A binder for the mobilization protein from Weeksellaceae faces a problem of mixed chemistry. The site is largely helical, with leucine, isoleucine and aromatic side chains lying among charged and polar ones, so covering its nonpolar surface means also accommodating groups that prefer water. All structures and binding outcomes here are computed rather than measured.

Target sequence: MKRNKKIEIRVSENEKKMISDKAERTGLKTSEYIRKSSLDKSLNFRFSKEEIEAWKNLTFISTALRNLTNILSKENREELISELKNINEQIKVEIQKFLR

The starting design is a 69-residue minibinder with two helices joined by a loop: MSSSRRKREKFARLLLGYLLEMFDLVSDLIDFVEGDDPVDTRSVRRRIRRILRVTERAKREAIRQAAAQ

Structure prediction before any mutation:
Amino acid sequence: MKRNKKIEIRVSENEKKMISDKAERTGLKTSEYIRKSSLDKSLNFRFSKEEIEAWKNLTFISTALRNLTNILSKENREELISELKNINEQIKVEIQKFLR
Amino acid sequence: MSSSRRKREKFARLLLGYLLEMFDLVSDLIDFVEGDDPVDTRSVRRRIRRILRVTERAKREAIRQAAAQ
Repeated sequence: MKRNKKIEIRVSENEKKMISDKAERTGLKTSEYIRKSSLDKSLNFRFSKEEIEAWKNLTFISTALRNLTNILSKENREELISELKNINEQIKVEIQKFLR
Repeated sequence: MSSSRRKREKFARLLLGYLLEMFDLVSDLIDFVEGDDPVDTRSVRRRIRRILRVTERAKREAIRQAAAQ
């Protein structure tokens, strides 16, 4: 099948750099990377912007939970309660994004 | 209806379920620490590890869901 059709998209400068960097990591030309990522599910390992942010926030929360063991070793009850409440506020913010 | 929309709904429901479980477990731990005098560090550490396992499972399930697409 001939590849004689074009798709044109507008991207921000930052988006262009991000796409080019990702294509370089795969060893593909930028156009080929875009085409394969759009058509081939094995290369299309992408979340939406909101899903990526939720993923990063889960990682941030897990890091905060691990830090609790350090706080616990200090036996500082007030610091432990404060950090637990901070973690819960972050979880609550993430929950609220899904309930709108 | 596109498969992309269904995938996003499935991912959102999965993630929300884990977030609600995490919120409940952290809230329970707060109640435990506030009501315990002195703090039982062994029980607190065990509860923290339980919450961590839920969080890490949420992360792994999100990757699996994205890869299946």

Each candidate carries changes to the binder and is compared with the parent, the best design so far. Its changes are carried forward only if it becomes the new parent.

## Candidate 1

R8M/V26Q/A67H alters Arg8, which grazes target Ser48 and Glu51; Val26, against target Leu84 and Asn88; and Ala67, which has no steady partner. The candidate is expected to be a far weaker binder. It cannot be placed reliably on the target, so contacts offer no explanation.

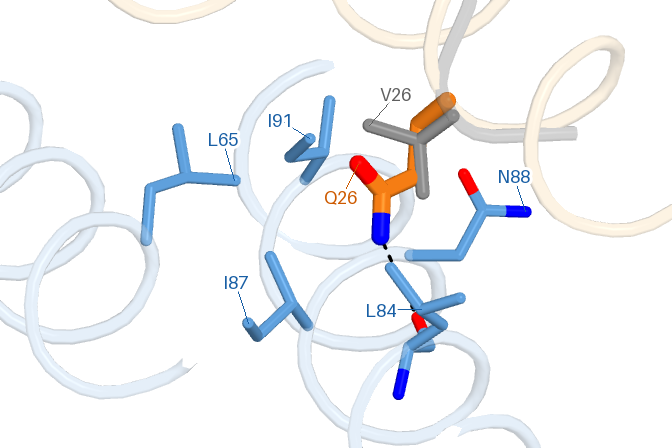
V26Q near target Leu84 and Asn88, with the old side chain gray, the new one orange and target residues blue. In every panel, a dashed line is a polar contact in that particular model; some don't hold up in repeat predictions, and the text doesn't count them.

## Candidate 2

In E34I/I48M, Glu34 starts with a salt bridge to target Lys85, a contact with Ile81 and a backbone hydrogen bond to Arg77, while Ile48 meets target Leu68. The pair is expected to reduce affinity sharply. Only the salt bridge disappears at these positions, and binder Ile63 leaves target Trp55. The lost charge pair or methionine's flexibility may contribute.

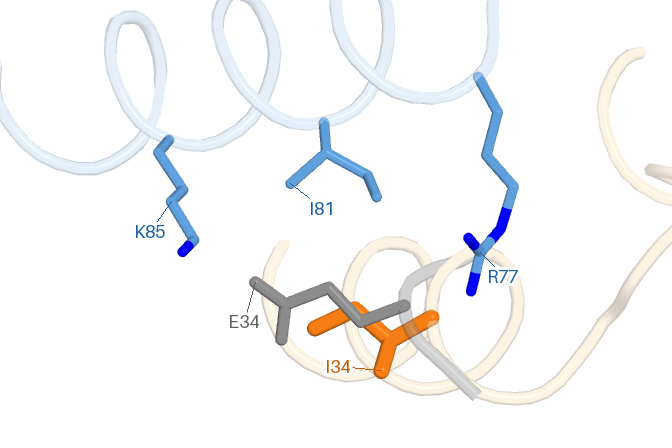
E34I with target Arg77, Ile81 and Lys85.

## Candidate 3

A12V/L20M changes helix 1 where Ala12 meets target Phe98 and Leu20 meets target Ile95. Predicted affinity is essentially unchanged. Val12 retains its partner while Met20 only brushes its own, suggesting some latitude here.

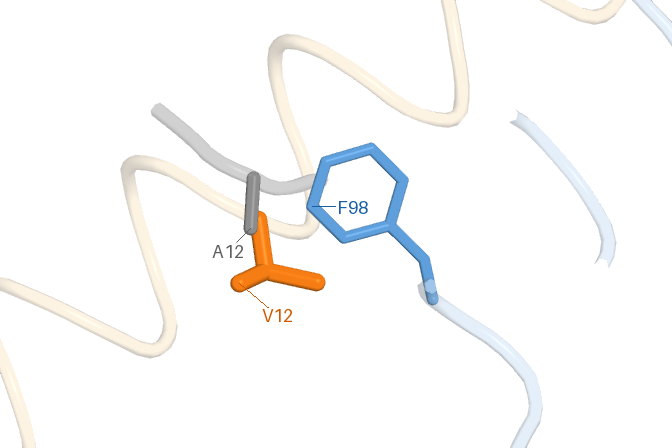
A12V beside target Phe98.

## Candidate 4

V39L/Q65H replaces Val39, a loop residue against target Arg77, and Gln65, which has no regular contact. This candidate is predicted to bind more tightly and becomes the parent. Leu39 stays against Arg77, while His65 rests on target Glu51 and hydrogen-bonds to it. That new attachment for helix 2 is a plausible cause, although neither change is tested alone.

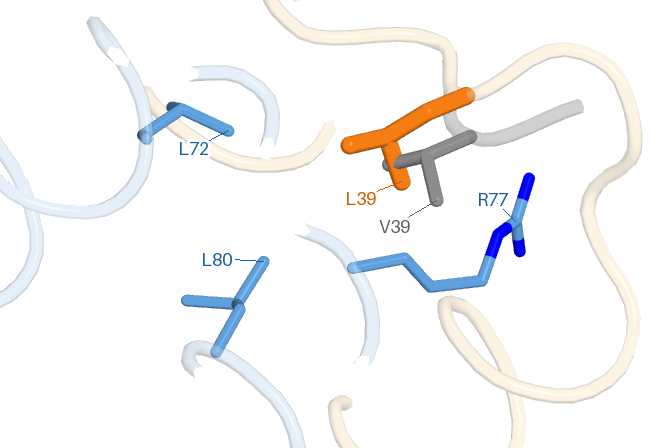
V39L among target Leu72, Arg77 and Leu80.

## Candidate 5

L15M/T55V involves Leu15, which touches target Leu58 and Phe98, and Thr55, which touches target Ser62. The complex is predicted to be about as stable as before. Met15 gives up Leu58 while Val55 acquires it, so the nonpolar gains and losses may cancel.

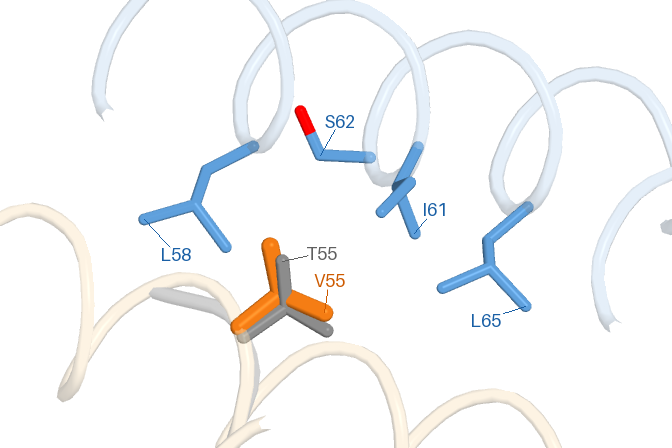
T55V with target Leu58 and Ser62.

## Candidate 6

Before L19F/V26T, Leu19 contacts target Ile91, Glu94, Ile95 and Phe98, and Val26 contacts target Leu84 and Asn88. No appreciable shift in affinity is expected. Phe19 extends to target Ala54 and Leu58, while Thr26 loses Leu84 but hydrogen-bonds to Asn88. Wider aromatic coverage may offset the lost leucine contact.

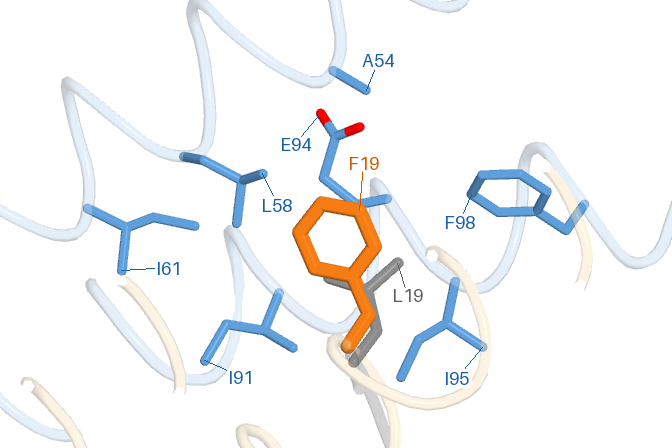
L19F among target Ala54, Leu58, Ile91, Ile95 and Phe98.

## Candidate 7

T55H/A66I enlarges two helix 2 residues: Thr55, against target Ser62, and Ala66, against target Phe47. The changes are predicted to destabilize the complex. His55 hydrogen-bonds to Ser62 and the backbone of target Leu58, but Ile66 loses Phe47, and binder Ala58 and Lys59 leave Leu58. Extra bulk probably disturbs the helix's fit.

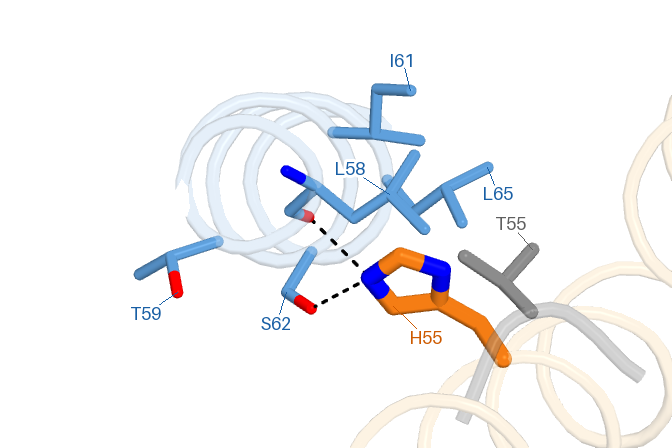
T55H with target Leu58, Ile61 and Ser62.

## Candidate 8

L15M/T41R/A62V acts on Leu15, against target Leu58 and Phe98; Thr41, against target Leu72; and Ala62, just within reach of target Trp55. The combination is expected to enhance affinity, making this the new parent. Met15 keeps only Phe98, Arg41 adds a salt bridge to target Glu75, and Val62 settles against Trp55 and target Glu51. Binder Arg8 also pairs with target Glu50. Since L15M brought no gain in candidate 5, the other changes are likelier contributors.

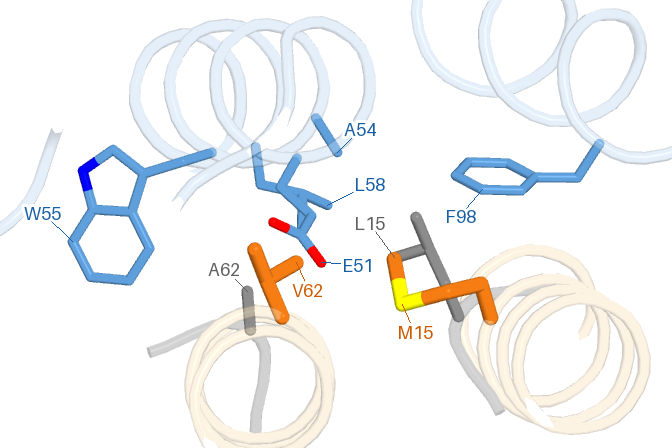
L15M and A62V with target Glu51, Trp55, Leu58 and Phe98.

## Candidate 9

F23R/D37Q replaces Phe23, which covers target Asn88, Ile91 and Lys92, and Asp37, which skims target Arg77. Binding is predicted to stay level. Arg23 lies along Lys92 and target Ile95, and Gln37 makes a backbone hydrogen bond with Arg77. Arginine's aliphatic stem may partly substitute for the ring.

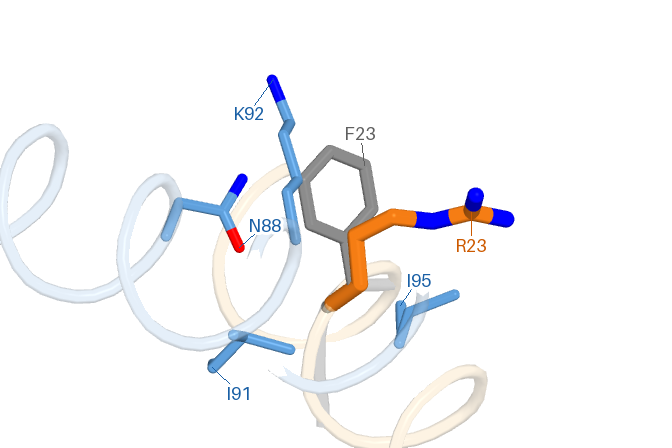
F23R with target Asn88, Ile91, Lys92 and Ile95.

## Candidate 10

R8L/I63E concerns Arg8, now paired with target Glu50, and Ile63, against target Phe47 and Trp55. A weaker binder is expected. Leu8 finds no steady partner, and Glu63 hydrogen-bonds to Trp55 but loses the nonpolar contacts. A carboxylate is probably poor cover for these aromatic rings, and the missing salt bridge may add to the cost.

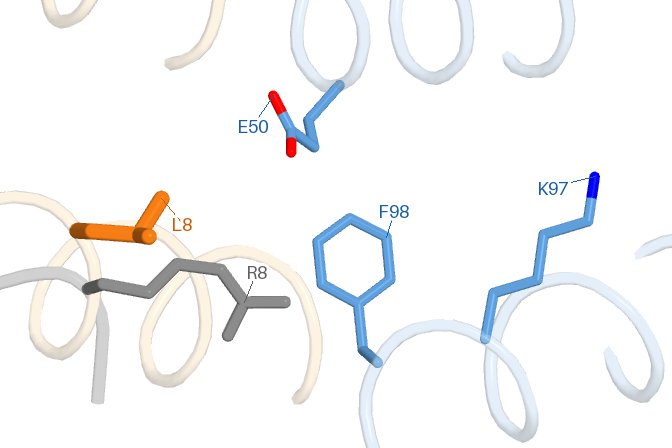
R8L near target Glu50, Lys97 and Phe98.

## Candidate 11

F23L/D37E revisits Phe23, against target Asn88, Ile91 and Lys92, and Asp37, at the edge of target Arg77. Expected affinity matches the parent's. Leu23 preserves the ring's contacts and adds target Ile95, while Glu37 forms a backbone hydrogen bond with Arg77. Position 23 apparently does not require aromaticity.

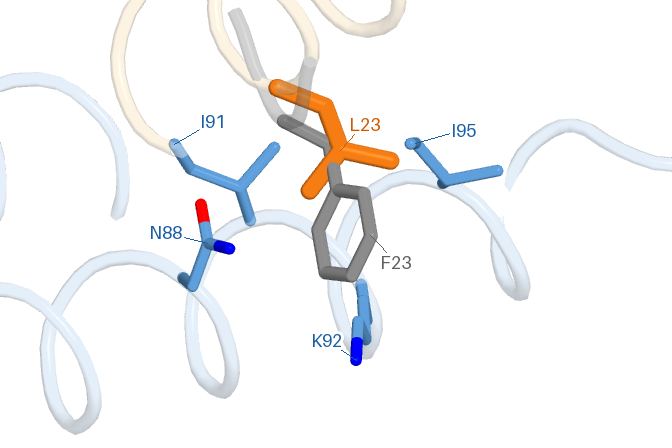
F23L with target Asn88, Ile91, Lys92 and Ile95.

## Candidate 12

D37L/I48E/L52R changes Asp37, glancing off target Arg77; Ile48, against target Leu68; and Leu52, against target Ser62, Leu65 and Arg66. The candidate is predicted to bind more weakly. Leu37 remains peripheral, Glu48 shifts to Leu65, and Arg52 loses Ser62 and brings its positive charge close to Arg66. Repulsion and the placement of charge against leucines are both likely costs.

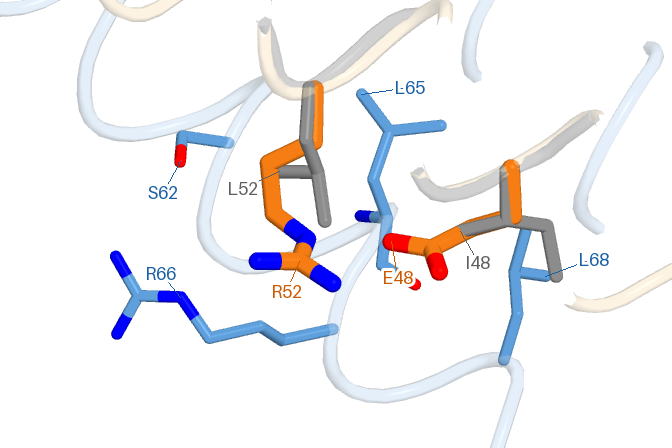
L52R and I48E near target Leu65, Arg66 and Leu68, with the old binder superimposed on the new pose.

## Candidate 13

In F11Y/V33I, Phe11 starts against target Phe98, and Val33 against target Leu80 and Ile81, with a backbone hydrogen bond to Arg77. The predicted effect on stability is negligible. These contacts persist, and Ile33 also leans on Arg77. Binder Glu34 loses its salt bridge to target Lys85, which suggests that this loss alone does not explain candidate 2.

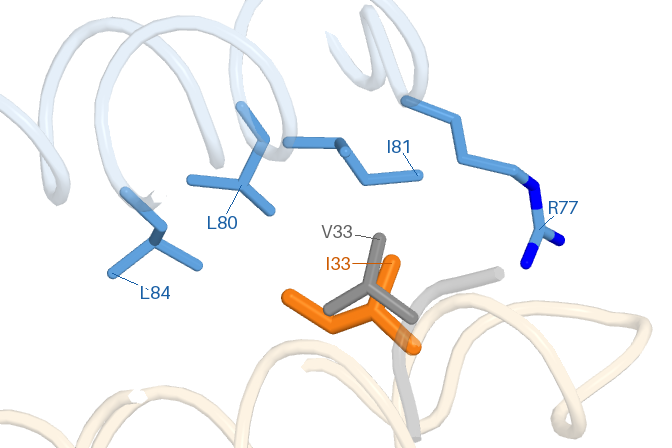
V33I with target Arg77, Leu80 and Ile81.

## Candidate 14

I30F/A66L adds bulk at Ile30, against target Leu84 and Lys85, and Ala66, against target Phe47. This is expected to reduce affinity. Phe30 reaches target Ile81 and Leu66 keeps Phe47, yet binder Val26, Glu34 and Val62 lose target Leu84, Lys85 and Glu51, respectively. The larger side chains may displace their neighbors.

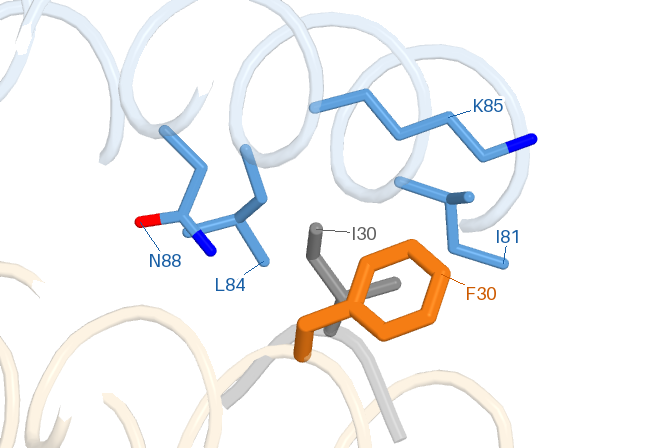
I30F with target Ile81, Leu84 and Lys85.

## Candidate 15

A12N/A67W replaces Ala12, now only brushing target Phe98, and Ala67, which has no steady partner. The result is expected to be a comparable binder. Asn12 meets Phe98 and Trp67 reaches target Phe45, while binder Arg8 loses its salt bridge to target Glu50. These peripheral effects may be small or offsetting.

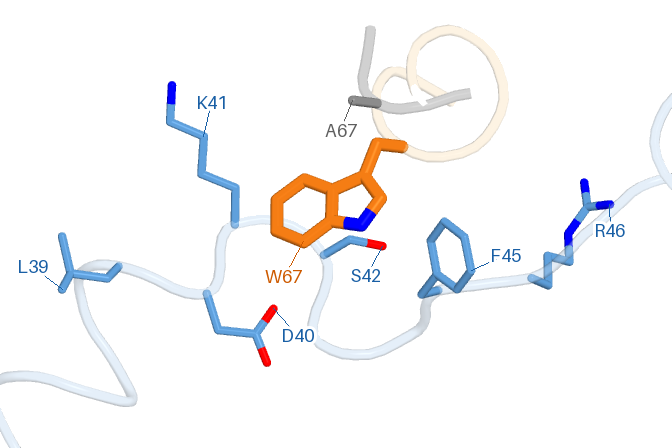
A67W near target Ser42, Phe45 and Arg46.

## Candidate 16

L16F/L29Y/L52F puts rings in place of Leu16, against target Ile95, Phe98 and Leu99; Leu29, against target Leu84; and Leu52, against target Ser62, Leu65 and Arg66. The changes are predicted to destabilize the complex severely. Tyr29 holds its contact, but Phe16 loses Ile95 and Phe52 keeps only Ser62. Binder Phe11 and Met15 also leave Phe98, suggesting that the rings disrupt a surface shaped for leucine.

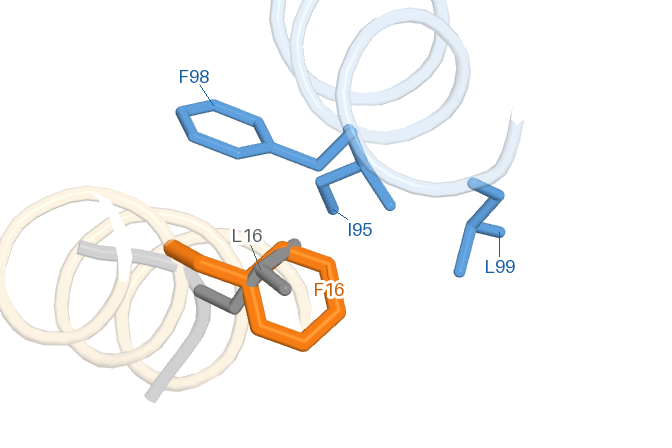
L16F with target Ile95, Phe98 and Leu99.

## Candidate 17

K59M/A67K changes Lys59, which lies across target Trp55, Leu58 and Thr59 and hydrogen-bonds to the last, together with the unpartnered Ala67. The candidate is predicted to bind about as tightly as the parent. Met59 covers the same residues without the hydrogen bond, and Lys67 touches target Phe45. Lysine's hydrocarbon chain probably matters more at position 59 than its charge.

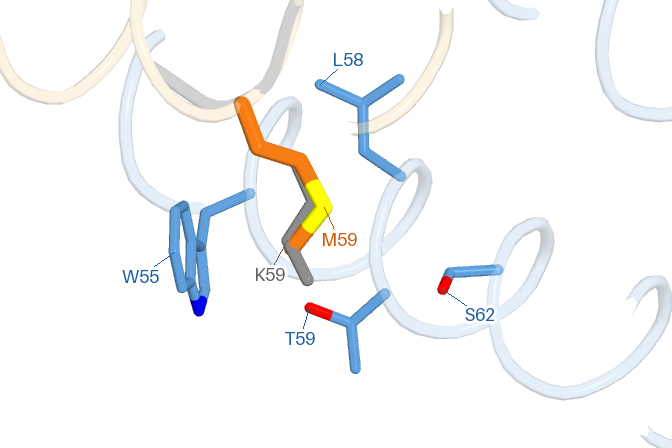
K59M with target Trp55, Leu58 and Thr59.

## Candidate 18

R8E/L39A/I48E alters Arg8, paired with target Glu50; Leu39, now against target Leu72; and Ile48, against target Leu68. Weaker binding is predicted. Glu8 and Ala39 lack steady partners, while Glu48 remains beside Leu68. Charge reversal, reduced loop packing and an acid against leucine could each contribute.

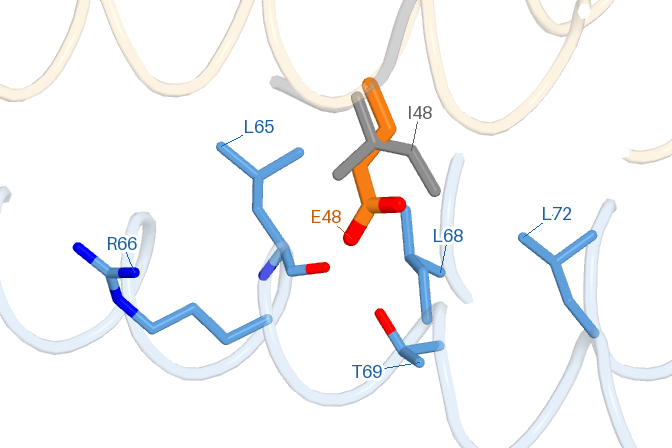
I48E with target Leu65, Leu68 and Leu72.

## Candidate 19

I30T/R41L replaces Ile30, against target Leu84 and Lys85, and Arg41, which touches target Leu72 and pairs with Glu75. Affinity is expected to hold steady. Thr30 retains its contacts, and Leu41 keeps Leu72 without the salt bridge. That charge pair thus appears dispensable, lending indirect support to a role for Val62 in candidate 8.

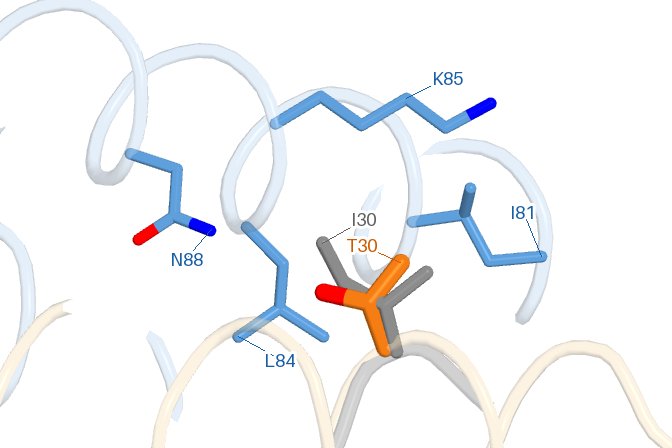
I30T with target Leu84 and Lys85.

## The resulting design

Candidate 8 is the best overall, carrying L15M/V39L/T41R/A62V/Q65H relative to the start. It is predicted to bind far more tightly than the starting design, through a confidently modelled interface.

Final sequence: MSSSRRKREKFARLMLGYLLEMFDLVSDLIDFVEGDDPLDRRSVRRRIRRILRVTERAKREVIRHAAAQ

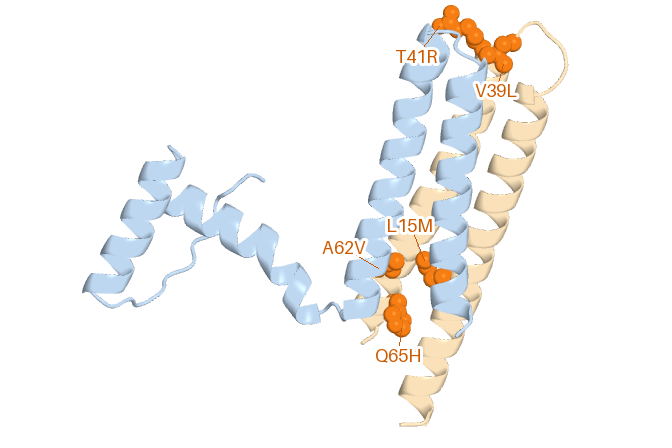
The whole final complex, with the target pale blue, the binder pale orange and side chains that differ from the start as orange spheres.

The predictions favor close-fitting nonpolar side chains along both binder helices, although combined changes leave individual assignments tentative. On helix 1, Leu16 and Leu19 cover the region of target Ile95 and Phe98, while Val26, Leu29, Ile30 and Val33 follow target Leu80, Ile81 and Leu84. Binder position 19 accepts phenylalanine, position 23 leucine or arginine, and positions 26 and 30 threonine.

On helix 2, Ile48 and Leu52 suit target Leu68 and Leu65. Target Trp55 is best covered by a long chain at binder position 59, Val62 and Ile63, with His65 hydrogen-bonding to nearby target Glu51. Leucine suits the loop at position 39, and arginine is preferred at position 8, near target Glu50, though individual salt bridges seem replaceable.

The predictions argue against acids at binder positions 48 and 63, positive charge facing target Arg66, rings at positions 16, 29, 30, 52 and 55, and bulky replacements for Ala66. What they favor is added contact that leaves the existing fit of both helices intact.